A binder for this site on the bacterial RelE/StbE replicon stabilization toxin has to cover hydrophobic side chains lying between a strand and two helices, while accommodating exposed backbone groups and a rim rich in lysine and arginine. Every structure and outcome described here was computed, and none was confirmed by experiment.

The target sequence was: MYEIKFSRKAAKFYQKVDTTTVRRLNAALSILAEDPFSHHSIKRLSGELKGSYRIRIGGIRIIYSVDDSQKIVYIEVIGFRGDVYKK

The starting minibinder, 84 residues long, was: PLEEFRRLLQREREAVEAKGGILSGSQFTSAATRVTALHVAAEKAGVLEQLLDEFQALFYFMFNAYVAAPPTGKGDFDDDEENQ

Predicted starting complex, target first:
Amino acid sequence: MYEIKFSRKAAKFYQKVDTTTVRRLNAALSILAEDPFSHHSIKRLSGELKGSYRIRIGGIRIIYSVDDSQKIVYIEVIGFRGDVYKK
Amino acid sequence: PLEEFRRLLQREREAVEAKGGILSGSQFTSAATRVTALHVAAEKAGVLEQLLDEFQALFYFMFNAYVAAPPTGKGDFDDDEENQ
């Protein structure tokens, strides 16, 4: 299984959201911990975010990167549709 | 198996409490990884839906414990390994 590291920005989003959103986020973490590459909701990003990935669960998106040699998933940003691409 | 998952989740909560309710970046990473593994195992055992409230409460507790600690100033990820 992959180790899961959270940016503080992503952790702050997690603590603010409602219970339904947390359940969706927890399901997404389980997907990423087992296989951060293959799930049909995962896409590889391009442009400024090249080298990162996005998983979509309902209206929520997680932007993350993977160190596959160390088996670490870095959760960079969590947000609602469109918001994860903003600063 | 349901009662064993509840026991394991309670143990994780107690571990955070034993640290004074505050987790460093590495302590949080370890705890989040373990609890995520339990979430995967509960799903495979067919009992996850009976534990959703417990997982939710534990994740909120751990995230609150993580953000309660001041940032270390190491960029976006608090990490207390060789990066110091």

The binder's second helix lay against the target's first strand and reached across to target Ser30 and Glu34. Its third helix covered the target's helical face from Ala11 to Leu29, and the loop that followed gathered around target Arg8 and the nearby strands. Each mutant was made from, and compared with, the best design up to that point, which I call the parent sequence.

F77D, in the binder's loop, was predicted to be unfavorable for binding. Phe77 had rested on target Lys5, Phe6, Ser7, Tyr74, Ile75 and Glu76, and with aspartate the binder could not be placed reliably. Losing the ring may have mattered, as may bringing a negative charge near target Glu76.

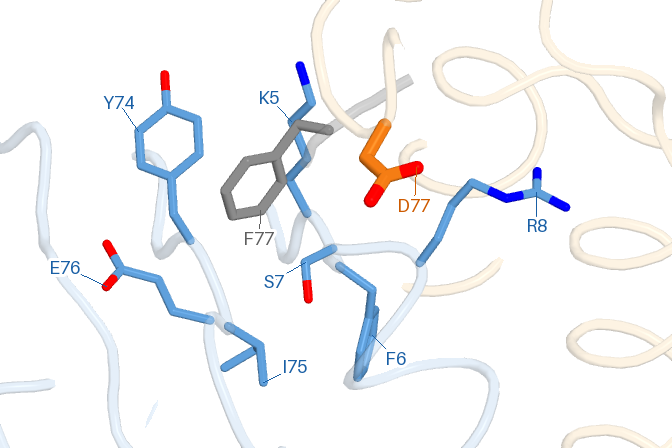
F77D is shown with the old side chain in gray, the new one in orange, and target residues including Lys5, Phe6, Tyr74 and Glu76 in blue. Dashes in these pictures mark polar contacts in a single prediction; some don't hold up in repeat predictions, and the text doesn't count them.

Y66A, in the third helix, was expected to weaken binding greatly. Tyr66 had hydrogen-bonded to the backbone of target Phe6, touched Ala11, and bonded through its own backbone to Arg8. The mutant had no dependable pose, so I can only infer that a methyl group was too little to replace the tyrosine.

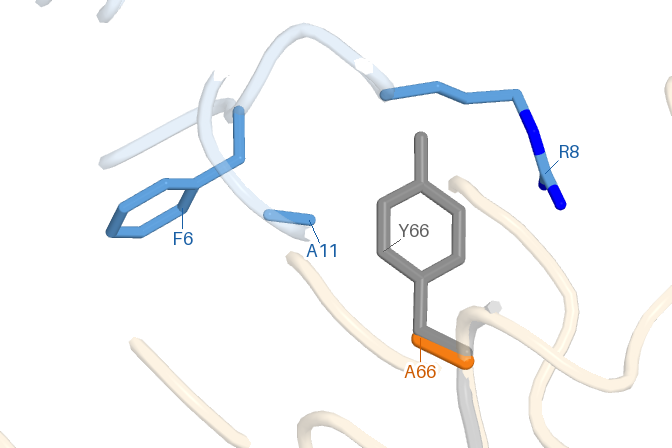
Y66A is laid onto the earlier design's pose, beside target Phe6, Arg8 and Ala11.

V67L, one residue along, gave a much better predicted binder and became the parent sequence. Leucine kept valine's contacts with target Ala11, Lys12 and Gln15 and the backbone hydrogen bond to Arg8, and now also packed against Arg8. Its extra reach probably let it use the aliphatic stem of that arginine. The gain came even though binder Tyr60 lost a hydrogen bond to the backbone of target Asp18, and binder Asp79 its salt bridge to target Lys5.

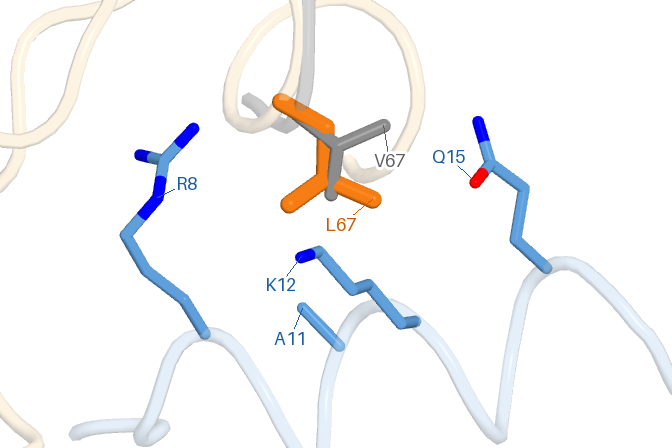
V67L is shown with target Arg8, Ala11, Lys12 and Gln15.

Putting Y60K into the third helix left the modelled grip about unchanged, and the edit was not kept. Lysine gave up the ring's packing on target Gln15 and Val22 but preserved the hydrogen bond to the backbone of Val17. That suggested that a donor able to reach the backbone mattered more here than an aromatic surface.

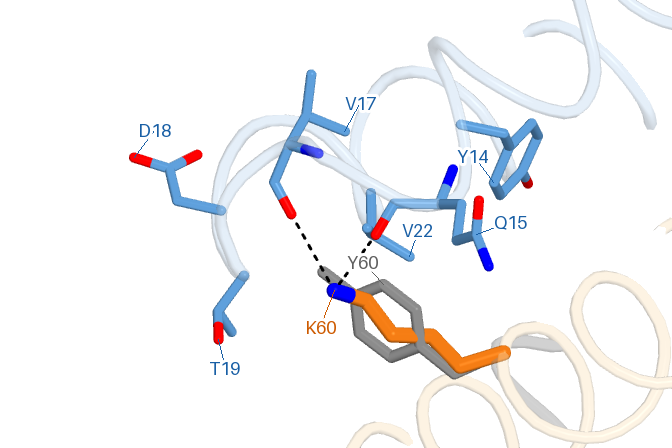
Y60K appears among target residues including Gln15, Val17 and Val22.

Predicted affinity after H39V, in the second helix, stood far below that of the parent sequence. His39 had lain against target Asn26 and hydrogen-bonded to Ser30, whereas valine only grazed them. A short apolar side chain apparently could not serve this polar patch, and new contacts elsewhere, including a salt bridge from binder Glu49 to target Arg23, did not compensate.

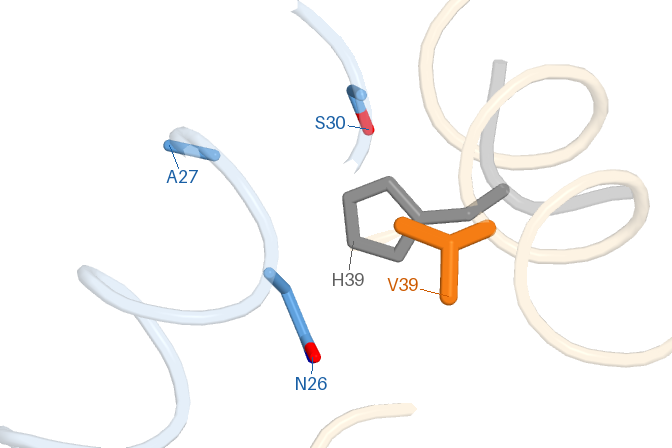
H39V is shown opposite target Asn26, Ala27 and Ser30.

For L67F, the computed verdict was a large loss. Leucine had fitted among target Arg8, Ala11, Lys12 and Gln15, but phenylalanine yielded no trustworthy arrangement of the complex. I suspect the rigid ring was too bulky for that spot on the target helix.

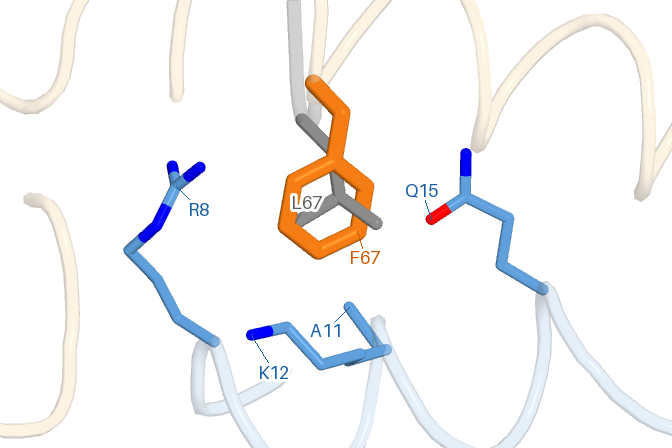
L67F is shown beside target Arg8, Ala11, Lys12 and Gln15.

L67W was predicted to be strongly unfavorable for binding. Leucine's contacts again gave way to an uncertain placement, leaving nothing firm to inspect, although the result was consistent with a limit on size at this position.

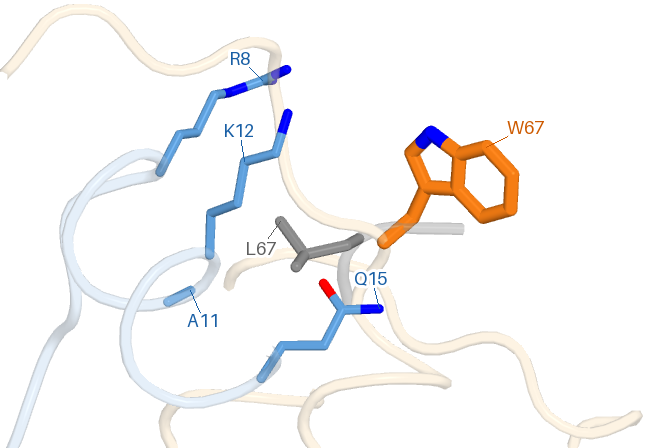
L67W is drawn with target Arg8, Ala11, Lys12 and Gln15.

F59M, in the third helix, was expected to leave binding much as it was, and the parent sequence stayed. Phe59 had packed against target Asn26 and Leu29, while methionine only brushed these and Tyr14. Binder Tyr66 also lost its backbone hydrogen bond to target Arg8. The thinner contacts did not explain why this cost so little.

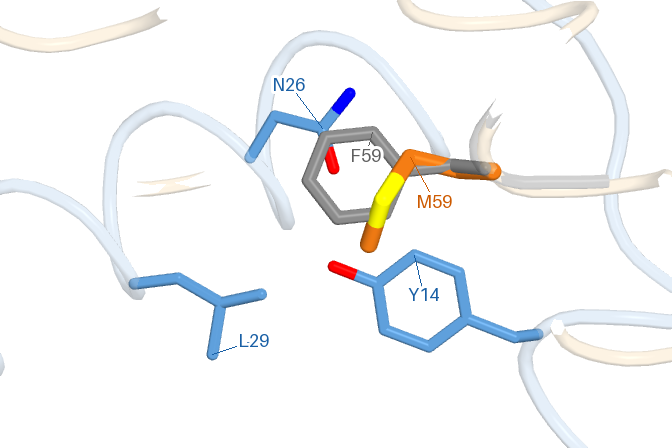
F59M is shown near target Tyr14, Asn26 and Leu29.

F63V, a helical turn away, gave a better predicted binder and was carried forward. Phenylalanine had touched target Phe6, Ala11 and Tyr14; valine kept the last two and exchanged Phe6 for Gln15. Binder Asp76 gained a salt bridge to target Lys9, while binder Tyr66 and Leu67 lost their backbone hydrogen bonds to target Arg8, and Tyr66 its bond to the target Phe6 backbone. The smaller side chain may have let the helix settle differently.

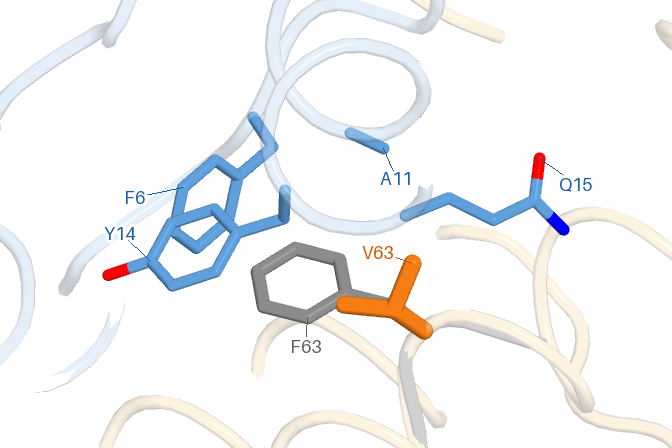
F63V is shown with target Phe6, Ala11, Tyr14 and Gln15.

Grafting F59M and Y60K together onto this parent sequence improved its modelled grip, and both were kept. Met59 lay on target Tyr14, where phenylalanine had met Asn26 and Leu29. Lys60 retained the contact with target Val22 and the hydrogen bond to the Val17 backbone, and replaced packing on Gln15 with a bond to its backbone. Each edit alone had been neutral while the binder still carried Phe63, so the gain could have depended on their pairing, on Val63, or on both.

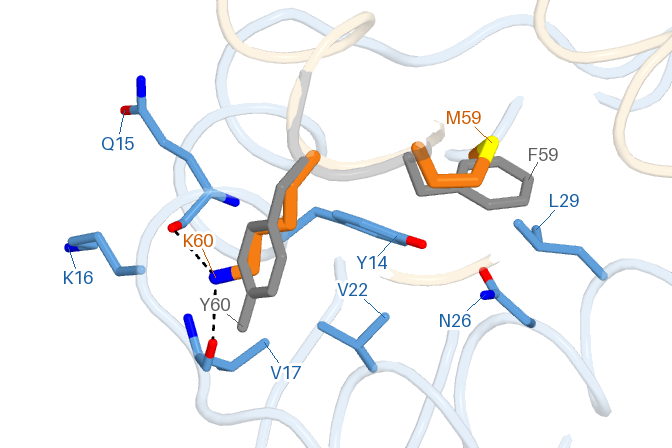
F59M and Y60K appear with target residues including Tyr14, Gln15, Val17, Val22 and Asn26.

Computed affinity after E43R, in the second helix, stood about level with that of the parent sequence, which was retained. Glu43 had made no consistent contact, and arginine formed a salt bridge with target Glu34. Binder Lys44 already paired with that glutamate, so a second partner perhaps had little to add.

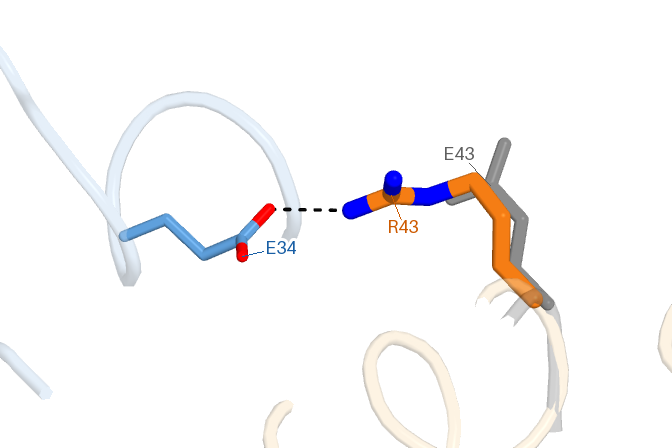
E43R is shown with target Glu34.

Y66R registered as a predicted loss. Tyrosine had been packing against target Arg8 and Ala11, and the replacement put a positive charge close to Arg8. Repulsion was a plausible contributor, though the earlier alanine mutant suggested that removing the tyrosine was costly in itself.

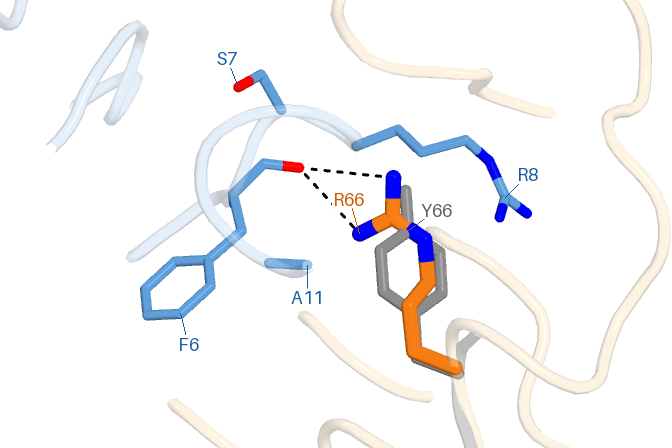
Y66R is shown beside target Phe6, Ser7, Arg8 and Ala11.

A69L, in the loop, was predicted to be neutral for binding and was not adopted. Either residue hydrogen-bonded to target Arg8 through its backbone, which would explain the indifference to the side chain. Added packing between binder Lys60 and target Gln15 made no evident difference.

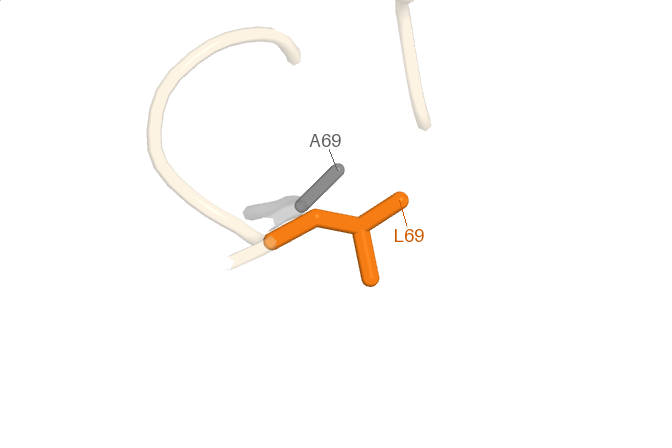
A69L is shown with no target residue close enough to be drawn.

Q56A, in the third helix, was expected to strengthen binding, and it joined the parent sequence. Glutamine had been lying against target Thr19 and Val22, and alanine touched only Val22. Meanwhile, binder Met59 gained packing on target Phe6 and Asn26. I inferred that trimming a polar side chain, which by then made no hydrogen bond to the target, let the neighboring methionine seat more fully.

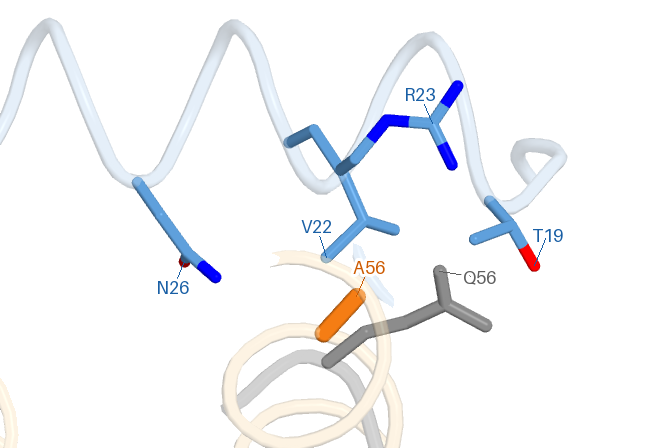
Q56A is shown with target Thr19, Val22, Arg23 and Asn26.

L67Y and A69E together made a worse predicted binder. Tyr67 kept leucine's contacts with target Lys12 and Gln15 but lost Ala11, while Glu69 preserved the backbone hydrogen bond to target Arg8. A salt bridge that binder Asp80 had by then formed with target Lys5 also disappeared. The other aromatic mutants at position 67 made me suspect the tyrosine, but the two edits were not tested apart.

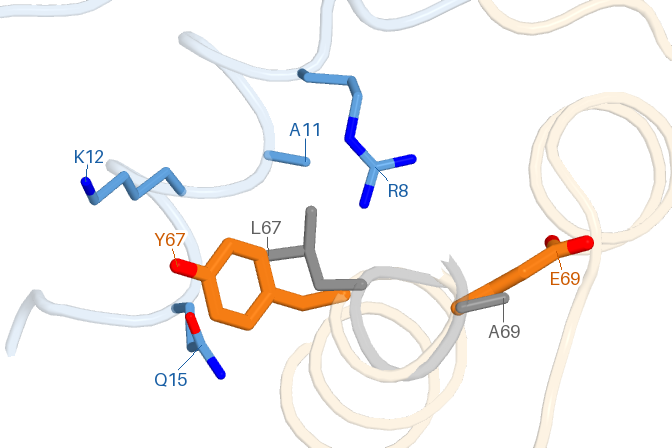
L67Y and A69E appear with target Arg8, Ala11, Lys12 and Gln15.

Introducing F77K left the modelled grip essentially unchanged, and Phe77 stayed. Lysine made no persistent contact in place of the ring's broad packing on the target strands. The backbone hydrogen bond between binder Asp76 and target Arg8 was also lost, as was the bridge from binder Asp80 to target Lys5. The contacts did not account for this tolerance. Since the ring was dispensable here, the earlier aspartate result may have reflected its negative charge or the different parent sequence.

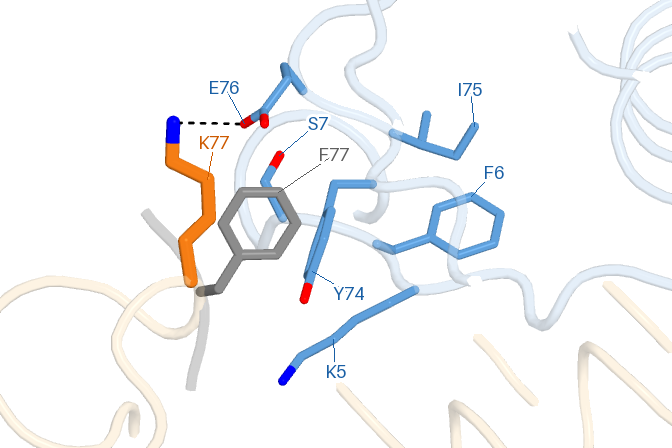
F77K is shown with target residues including Lys5, Phe6, Tyr74 and Glu76.

Predicted affinity after F28I, in the second helix, roughly matched that of the parent sequence, and the edit was left out. Isoleucine touched target Phe6 as phenylalanine had, while binder Ala32 and Thr36 picked up contacts with target Phe6 and Ile4, respectively. Either hydrophobic side chain seemed adequate.

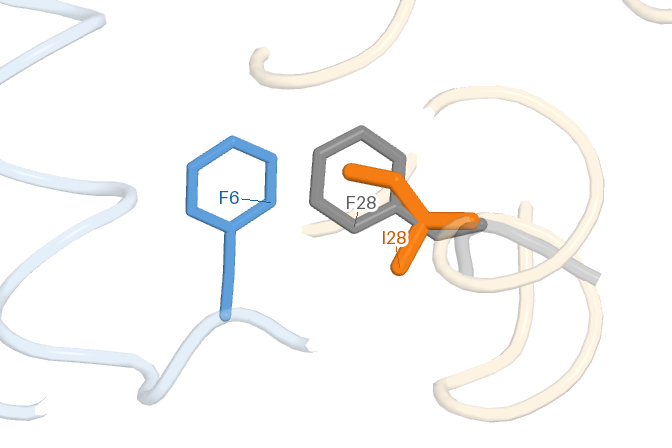
F28I is shown next to target Phe6.

For K44H, in the same helix, the computed verdict was neutral, and lysine remained. Its salt bridge with target Glu34 dwindled to a glancing contact from histidine. Together with E43R, this suggested that pairing with that glutamate contributed little, as is common for charges that water can also satisfy.

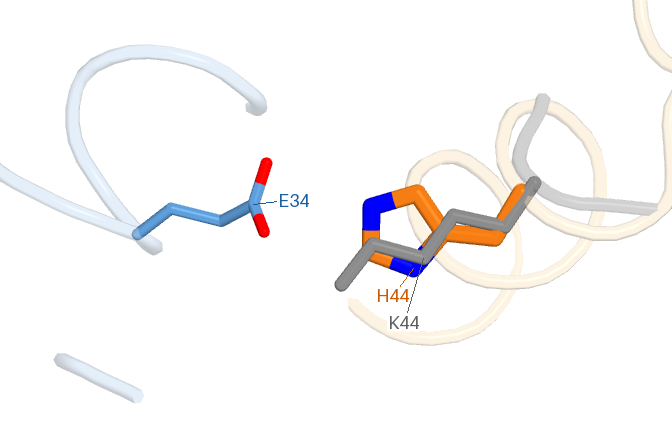
K44H is drawn with target Glu34.

N64H, in the third helix, was predicted to have little effect on binding and was not kept. Histidine hydrogen-bonded to target Gln15 just as asparagine had, so one polar group apparently stood in for the other.

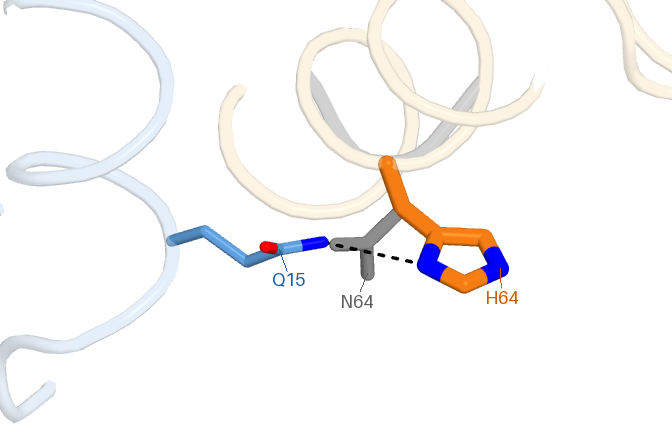
N64H is shown beside target Gln15.

The best design overall carried Q56A, F59M, Y60K, F63V and V67L. It ranked far above the start, and its interface was predicted with confidence.

Its sequence was: PLEEFRRLLQREREAVEAKGGILSGSQFTSAATRVTALHVAAEKAGVLEQLLDEFAALMKFMVNAYLAAPPTGKGDFDDDEENQ

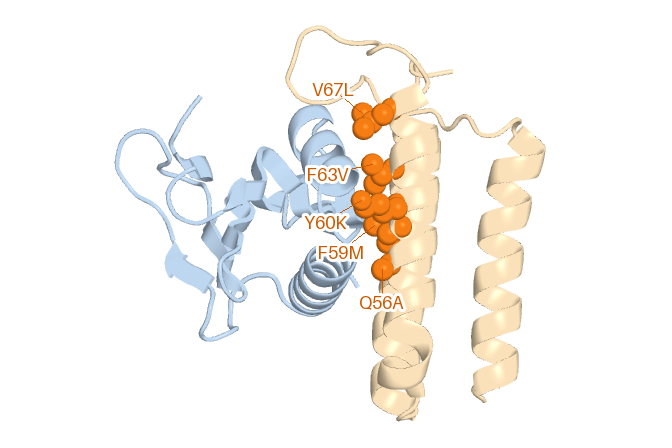
The whole final complex is shown with the target in pale blue, the binder in pale orange, and the side chains that differ from the start as orange spheres.

The predictions favored a third helix that met the target with side chains of modest bulk. Binder position 67 did best with leucine against target Ala11, Lys12 and Gln15, position 63 with valine against Ala11, Tyr14 and Gln15, and position 56 with alanine against Val22. With Val63 present, the binder also benefited from the pair of Met59, which ended up on target Phe6, Tyr14 and Asn26, and Lys60, a donor to the target backbone at Gln15 and Val17. Smaller was not always preferred: the predictions favored keeping binder Tyr66 against target Arg8 and Ala11, and the polar His39 against target Asn26 and Ser30.

Binder positions 28, 43, 44, 64 and 69 tolerated the single edits tried, and adding or removing a salt bridge to target Glu34 changed little. The choices to avoid, as modelled, were an aromatic ring at binder position 67, a short apolar residue at 39, truncation or positive charge at 66, and probably an acid at 77.